Researcher: How does a nanobody grip a surface where acidic side chains lie beside exposed hydrophobic ones? That is the problem posed by this site on a DUF1902 domain-containing protein from Pedobacter.

The target is: MKLSDYPSNKTVFSTIYVTRKNAPLTYVSIDEDGDIQALSDDEAEMEEAVIITVEQLLSIDPSLKTIDDIHNGASYDKDPESDIWVKS

The starting nanobody is: QVQLQESGGGLVQPGGSLRLSCSASGSFYKIVRAGWYRQALGKQRELVANIWRIPRTRYIDSVKGRFTISRDNAKNMVYLQMNSLKPEDTAVYFCNALIVSRAGLTELYSYWGQGTQVTVSS

Backbone model:
């Protein structure tokens, strides 16, 4: 399963660093309900968390389309040297 | 609405341990992030640690290796295990949670507990 297989409005929890400040996305995980958590390495303040959609997330980082084994409970780290997503 | 209640504070000798708990109750969907803050007398409230729902944790440097934040998502509980306590850790400790009220909504709401006193004295 790919992230693009979700409904385009699927909920993603993220931060303003990812969505507004061009911080590189480094971490994506899926909880048991299929809700997505997508983060940079920035130390966001509590109030800097935001909700976006999967469509918006894929626009921010198209390399996420290369992940083809998405499932509930999965986590992925982006390798900073290669920009490849590695299941963690 | 949502209520946060801290427990587990108290008086302890240097080198001792305490476990703080934060219970979230009321009508809501999920706690997206939670954190512990502390405020010492005459100082501004400062972050101690925070945790995302799929746990990724952050700590301020002065507590790394001594404090551990964790959460139980099924019980809507957030914890702070405090080991090797120092007089400098004396403060009121506050739980904070960012909560989405219903599935599919795009707004996050911040809630605070009332605080619990931690006193470390010889």
């Amino acid at each position: 399963m790919k992230l693009s297989d979700y409904p385009s409005n699927k909920t993603v929890f993220s931060t303003i660093y990812v969505t507004r400040k061009n911080a590189p996305l480094t971490y994506v995980s899926i909880d048991e309900d299929g809700d997505i958590q997508a983060l940079s390495d920035d130390e966001a303040e509590m109030e800097e968390a935001v909700i976006i959609t999967v469509e918006q997330l894929l626009s921010i980082d198209p390399s996420l389309k290369t992940i083809d084994d998405i499932h509930n409970g999965a986590s992925y780290d982006k390798d900073p040297e290669s920009d490849i997503w590695v299941k963690s | 609405q949502v209520q946060l209640q801290e427990s587990g504070g108290g008086l302890v000798q240097p080198g001792g341990s305490l476990r703080l708990s934060c219970s979230a109750s009321g009508s809501f969907y999920k706690i997206v992030r939670a954190g512990w803050y502390r405020q010492a007398l005459g100082k501004q409230r400062e972050l101690v640690a925070n945790i995302w729902r799929i746990p990724r944790t952050r700590y301020i440097d002065s507590v790394k290796g001594r404090f551990t934040i964790s959460r139980d998502n099924a019980k809507n509980m957030v914890y702070l295990q405090m080991n090797s306590l120092k007089p400098e850790d004396t403060a009121v400790y506050f739980c904070n949670a960012l909560i989405v009220s219903r599935a599919g909504l795009t707004e996050l709401y911040s809630y605070w507990g009332q605080g619990t006193q931690v006193t470390v004295s010889s």

Modeller: All structures and outcomes here are computed, not measured. Numbering runs sequentially along each chain, not by an antibody scheme. Every swap is in the binder, made on the best design so far and judged against it.

Researcher: The first round combines Ala34Ile in CDR1, Arg58Pro in CDR2 and Val100Leu in CDR3. Ala34 grazes target Met46, while Arg58 and Val100 rest on target Glu43 and Ile51. Does predicted binding go up, down or stay flat?

Modeller: Far down, with no reliable pose. Proline may distort the backbone, but the three effects cannot be separated.

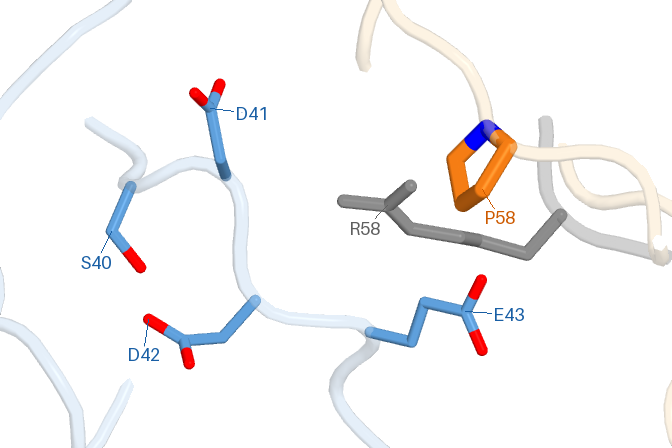
Arg58Pro is shown near target Asp41 and Glu43, with the old side chain gray, the new one orange and target residues blue. In every panel, a dashed line is a polar contact in that particular model; the text goes by what most predictions agree on, which may be fewer bonds.

Researcher: Tyr29 in CDR1 hydrogen-bonds to target Asp35. Would Tyr29Val outcompete the starting design?

Modeller: No, it is predicted to lose badly, and its placement is uncertain. Valine is shorter and has no hydroxyl, so losing that bond is a likely cause.

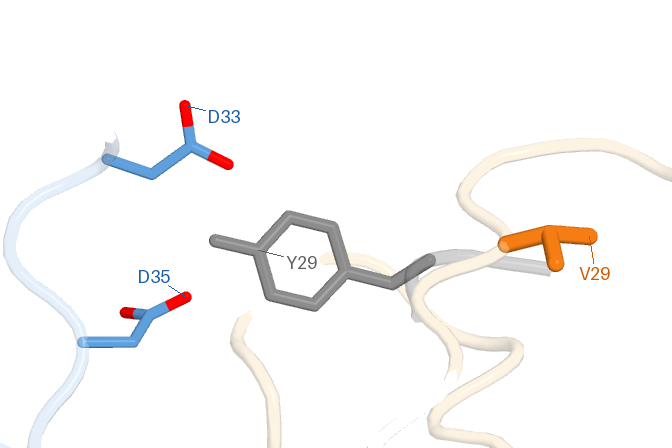
Tyr29Val is shown with target Asp33 and Asp35.

Researcher: Thr106 in CDR3 lies against target Ile51. Could Thr106Asn weaken the interaction?

Modeller: Yes, the predicted loss is large, and no convincing complex forms. Asparagine lacks threonine's methyl group and may suit that hydrophobic neighbour poorly.

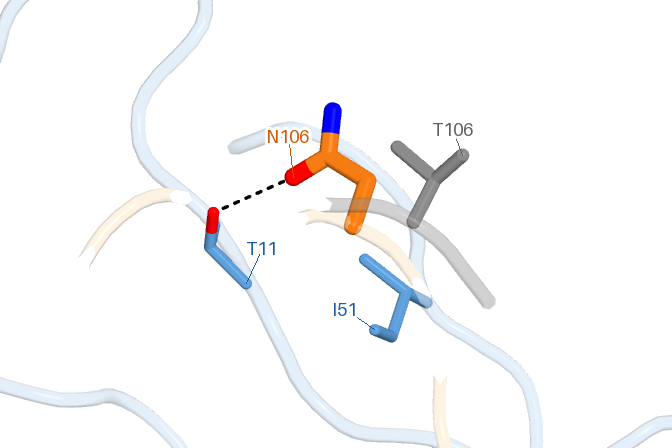
Thr106Asn is shown with target Thr11 and Ile51.

Researcher: And Thr106Leu, at that same contact with target Ile51: up, down or flat?

Modeller: Predicted binding falls steeply, again without a dependable pose. Hydrophobicity alone seems insufficient; threonine's compact, beta-branched shape may matter.

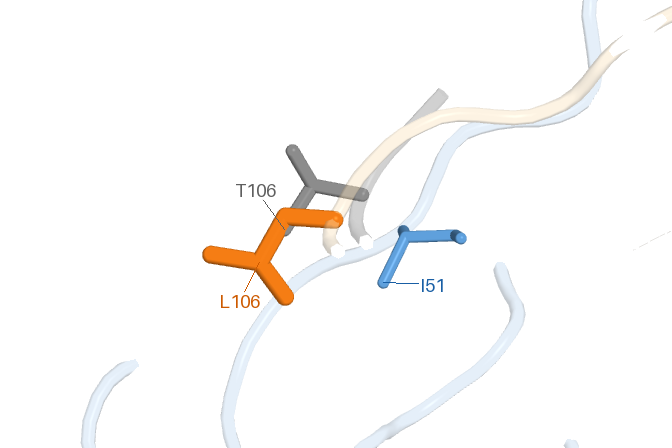
Thr106Leu is shown with target Ile51.

Researcher: Ser110 in CDR3 has no lasting target contact. Would Ser110Asp outcompete the starting design?

Modeller: Yes, it is predicted to bind better and becomes the best design so far. Aspartate makes no lasting contact either, so the contacts leave this gain unexplained.

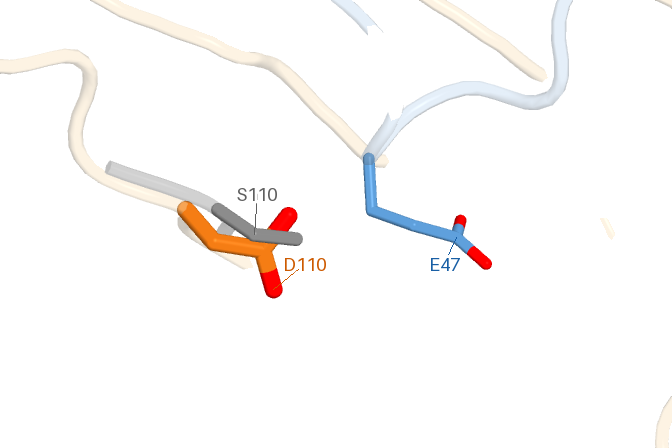
Ser110Asp is shown with target Glu47.

Researcher: Next come Asn50Gln and Ile54Val in CDR2, with Leu108Phe in CDR3. Asn50 touches target Met46. Ile54 covers target Ser29, Ile30, Asp31 and Gln37, bonding to the last through its backbone. Leu108 covers target Ala49, Val50 and Ile51. Could these weaken binding?

Modeller: Yes, greatly, in the prediction. Gln50 only brushes target Ala44, Val54 keeps just target Ser29 and Asp31, and Phe108 sits on target Phe13 and Ile51. Binder Arg56 and Arg58 gain bonds around target Asp41, suggesting that the interface shifts to a poorer fit.

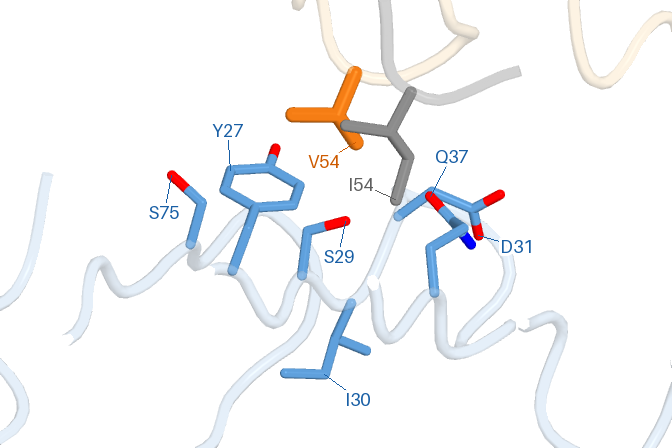
Ile54Val is shown with target Ser29, Ile30, Asp31 and Gln37.

Researcher: Ile99 in CDR3 makes no persistent target contact. Which way does Ile99Leu move binding?

Modeller: Sharply down in the model, with no trustworthy pose. Contacts do not explain it; isoleucine may support the loop's shape.

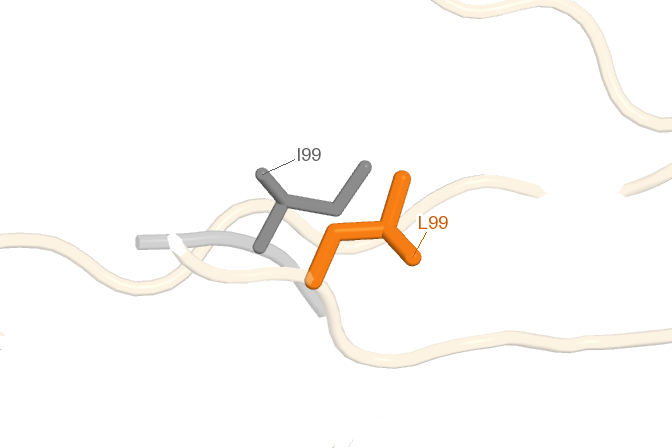
Ile99Leu is shown with no target residue close enough to draw.

Researcher: Ala34Pro comes with Leu98Phe and Thr106Ala in CDR3. Ala34 skims target Met46, Leu98 presses against it, and Thr106 meets target Ile51. Would this variant outcompete the best design so far?

Modeller: No, it is expected to lose heavily and finds no settled pose. Backbone strain, crowding around the methionine or losing the threonine could each contribute.

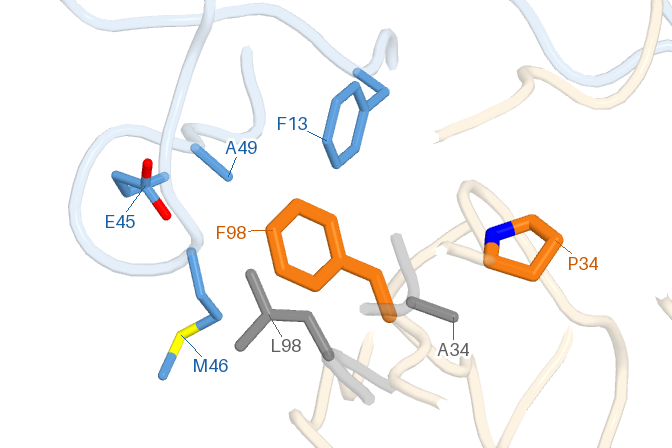
Leu98Phe and Ala34Pro are shown with target Phe13, Glu45, Met46 and Ala49.

Researcher: Binder Asp110 still has no regular partner on the target. Could Asp110Asn weaken the interaction?

Modeller: Yes, by a large predicted margin. Asn110 touches target Met46 and binder Arg56 gains a salt bridge to target Asp41, but those added contacts do not explain a loss.

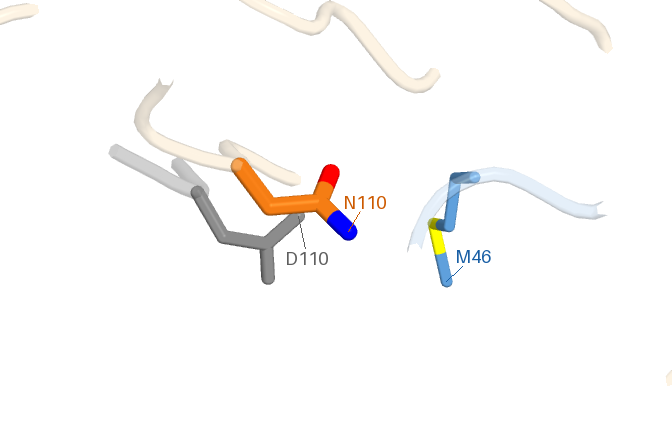
Asp110Asn is shown with target Met46.

Researcher: Now Asp110Asn comes with Arg33Leu in CDR1 and Arg53Phe in CDR2. Arg33 bonds to the backbone of target Ala44 and Glu45 and touches target Met46. Arg53 forms salt bridges with target Asp31 and Glu32. Up, down or flat?

Modeller: Far up in predicted binding, and all three swaps carry forward. Leu33 stays on target Met46, while Phe53 spreads across target Phe13, Asp31, Asp35 and Gln37. Binder Tyr29 and Lys30 close in on target Asp35, and binder Asn50 leaves the methionine to bond with the backbone of target Ala44.

Burying hydrophobic surface may be worth more here than exposed charge pairs. Since Asp110Asn alone hurts, the gain probably involves one or both arginine replacements.

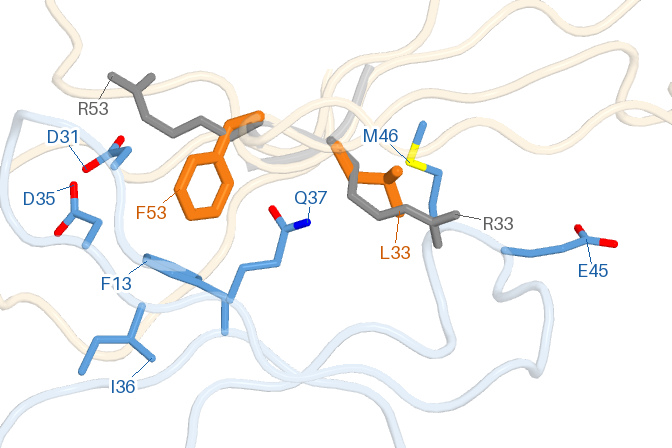
Arg53Phe and Arg33Leu are shown with target Phe13, Asp31, Asp35, Gln37 and Met46.

Researcher: Ser101 in CDR3 has no stable target contact. Would Ser101Thr outcompete this new design?

Modeller: Plausibly not; they are predicted to be evenly matched, and the swap is not kept. Threonine also stays clear of the target, which may be why.

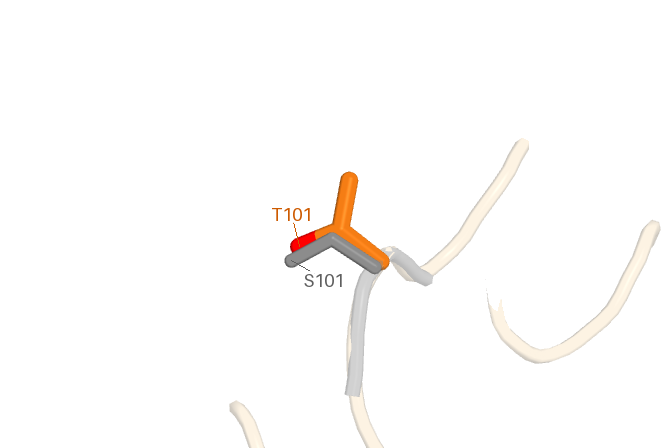
Ser101Thr is shown with no target residue close enough to draw.

Researcher: Take Tyr29Asn, Ile54Gln and Asn96Met. Tyr29 holds target Asp35, Ile54 covers its patch around target Ile30 and Gln37, and Asn96 in CDR3 touches target Met46. Could they weaken binding?

Modeller: Yes, modelled binding is weaker. Met96 keeps its contact, but Asn29 scarcely reaches target Asp35. Gln54 gains a bond to the backbone of target Ile30 while packing less broadly. That bond probably cannot repay the lost contacts.

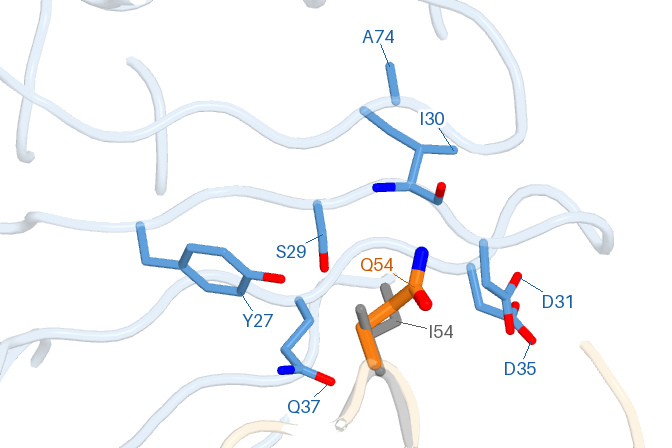
Ile54Gln is shown with target Ser29, Ile30, Asp31 and Gln37.

Researcher: Next are Lys30Gln and Val32Arg in CDR1, with Ile54Val. Lys30 pairs with target Asp31, Asp33 and Asp35, Val32 touches target Phe13, and Ile54 occupies its usual patch. Up, down or flat?

Modeller: Far down, as computed. Arg32 adds a salt bridge to target Asp31 and a bond to target Gln37, but Gln30 loses the lysine's bridges. Val54 loses its backbone bond, and binder Tyr29 moves from target Asp35 to Asp33. A relocated positive charge apparently cannot offset these changes.

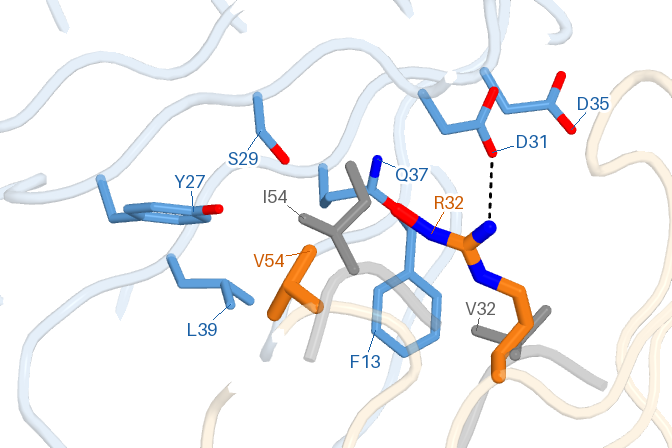
Ile54Val and Val32Arg are shown with target Phe13, Tyr27, Asp31 and Gln37.

Researcher: Consider Tyr29Asn, Phe53Ser and Arg56Ile. Tyr29 holds target Asp35, Phe53 spans target Phe13 and its polar neighbours, and Arg56 in CDR2 leans on target Tyr27. Would this variant win?

Modeller: No, it is predicted to trail far behind. Ser53 bonds to target Asp31 and Gln37, and Ile56 touches target Tyr27 and Leu39, but Asn29 disengages. Losing both aromatic rings probably outweighs the new contacts.

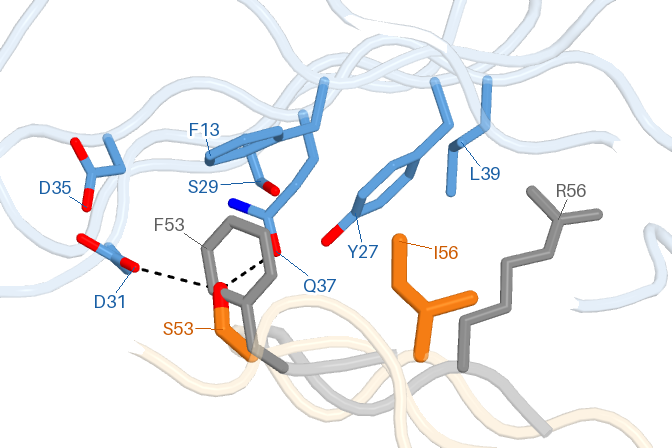
Phe53Ser and Arg56Ile are shown with target Phe13, Tyr27, Asp31, Gln37 and Leu39.

Researcher: Ser101Thr, Ala103Ser and Leu105Pro all lie in CDR3. Of the old residues, only Leu105 reaches the target, grazing its Thr11 and Ile51. Could these weaken the interaction?

Modeller: Unlikely; they are predicted to strengthen it, and all three are kept. Pro105 nestles against target Thr11, Phe13 and Ile51, with a backbone hydrogen bond to that threonine. Binder Arg58 gains a salt bridge to target Glu45. Thr101 and Ser103 make no steady contact, so proline may be fixing the loop in a useful shape, though no round isolates it.

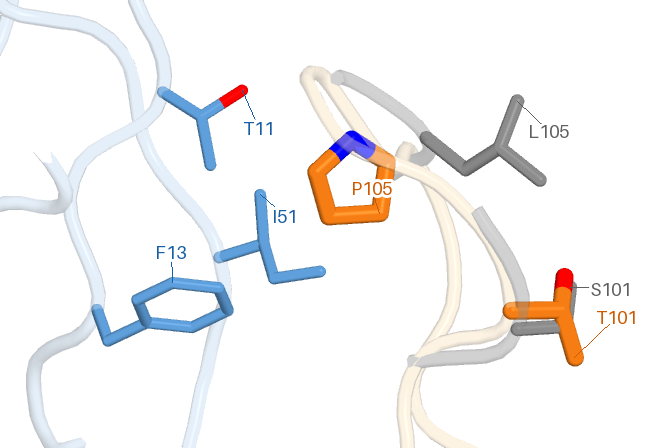
Leu105Pro and Ser101Thr are shown with target Thr11, Phe13 and Ile51.

Researcher: What about Leu33Lys, Phe53Tyr and Ile54His? Leu33 rests on target Met46, while Phe53 and Ile54 share target Asp31 and Gln37. Up, down or flat?

Modeller: Predicted binding drops greatly. Lys33 bonds to the backbone of target Ala44 and His54 to target Tyr27, but His54 packs less and Tyr53 leaves target Phe13 and Asp35. Polar bonds again seem a poor exchange for close packing.

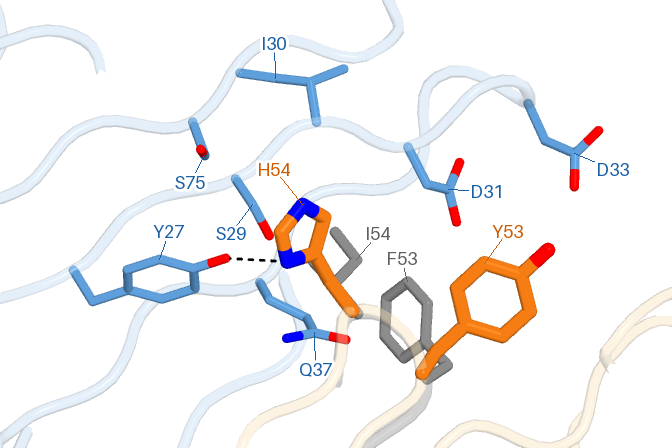
Ile54His and Phe53Tyr are shown with target Tyr27, Ser29, Asp31 and Gln37.

Researcher: Take Tyr29Lys, Val32Tyr and Pro105Phe. Tyr29 holds target Asp35, Val32 meets target Phe13, and Pro105 sits on target Thr11, Phe13 and Ile51. Would this outcompete the best design so far?

Modeller: No, it is expected to lose by a wide margin. Lys29 forms a salt bridge with target Asp35 and Tyr32 reaches target Gln37, but Phe105 makes only glancing contact, and binder Phe53 loses target Phe13 and Asp35. The added rings may crowd this patch.

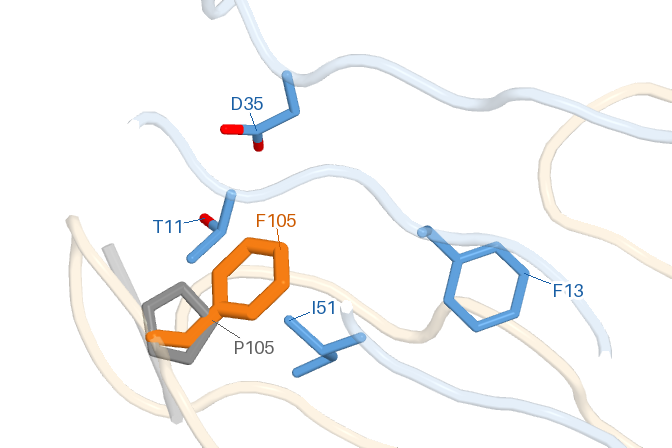
Pro105Phe is shown with target Thr11, Phe13, Asp35 and Ile51.

Researcher: Which design is best overall?

Modeller: The one carrying Arg33Leu, Arg53Phe, Ser101Thr, Ala103Ser, Leu105Pro and Ser110Asn. It is predicted to bind far better than the start, with a confidently modelled interface.

Its sequence is: QVQLQESGGGLVQPGGSLRLSCSASGSFYKIVLAGWYRQALGKQRELVANIWFIPRTRYIDSVKGRFTISRDNAKNMVYLQMNSLKPEDTAVYFCNALIVTRSGPTELYNYWGQGTQVTVSS

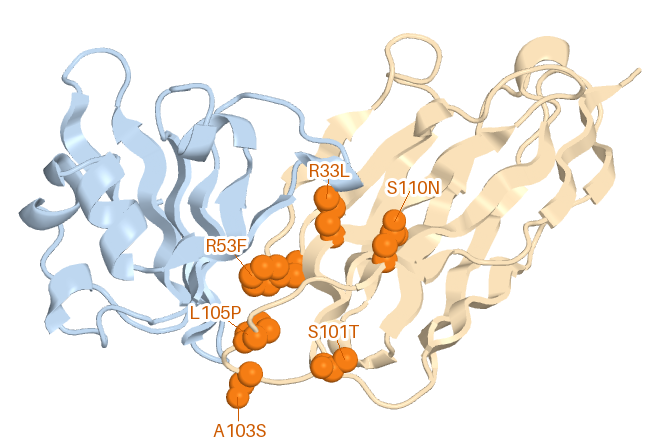
The whole final complex shows the target in pale blue and the binder in pale orange, with changed side chains as orange spheres.

Researcher: What does this target want from a binder?

Modeller: The predictions favor close hydrophobic packing with selectively placed charge. Binder Leu33, Tyr37, Asn96 and Leu98 surround target Met46. Binder Val32, Phe53, Val100, Pro105 and Leu108 gather on target Phe13, the last two also covering target Ile51. Binder Trp52 and Ile54 supply a large ring and a branched chain around target Gln37.

At the acidic patches, they favor binder Lys30 among the aspartates, Tyr29 bonding to target Asp35, and Arg58 beside target Glu43 and Glu45. They also favor keeping binder Ile99 and Thr106, where even modest swaps are costly.

They disfavor shortening binder Tyr29, making binder positions 53 and 54 more polar, and adding bulk at 32 or 105, although the last two lessons rest on combined swaps. In these predictions, an extra hydrogen bond or salt bridge seldom pays when packing is lost with it.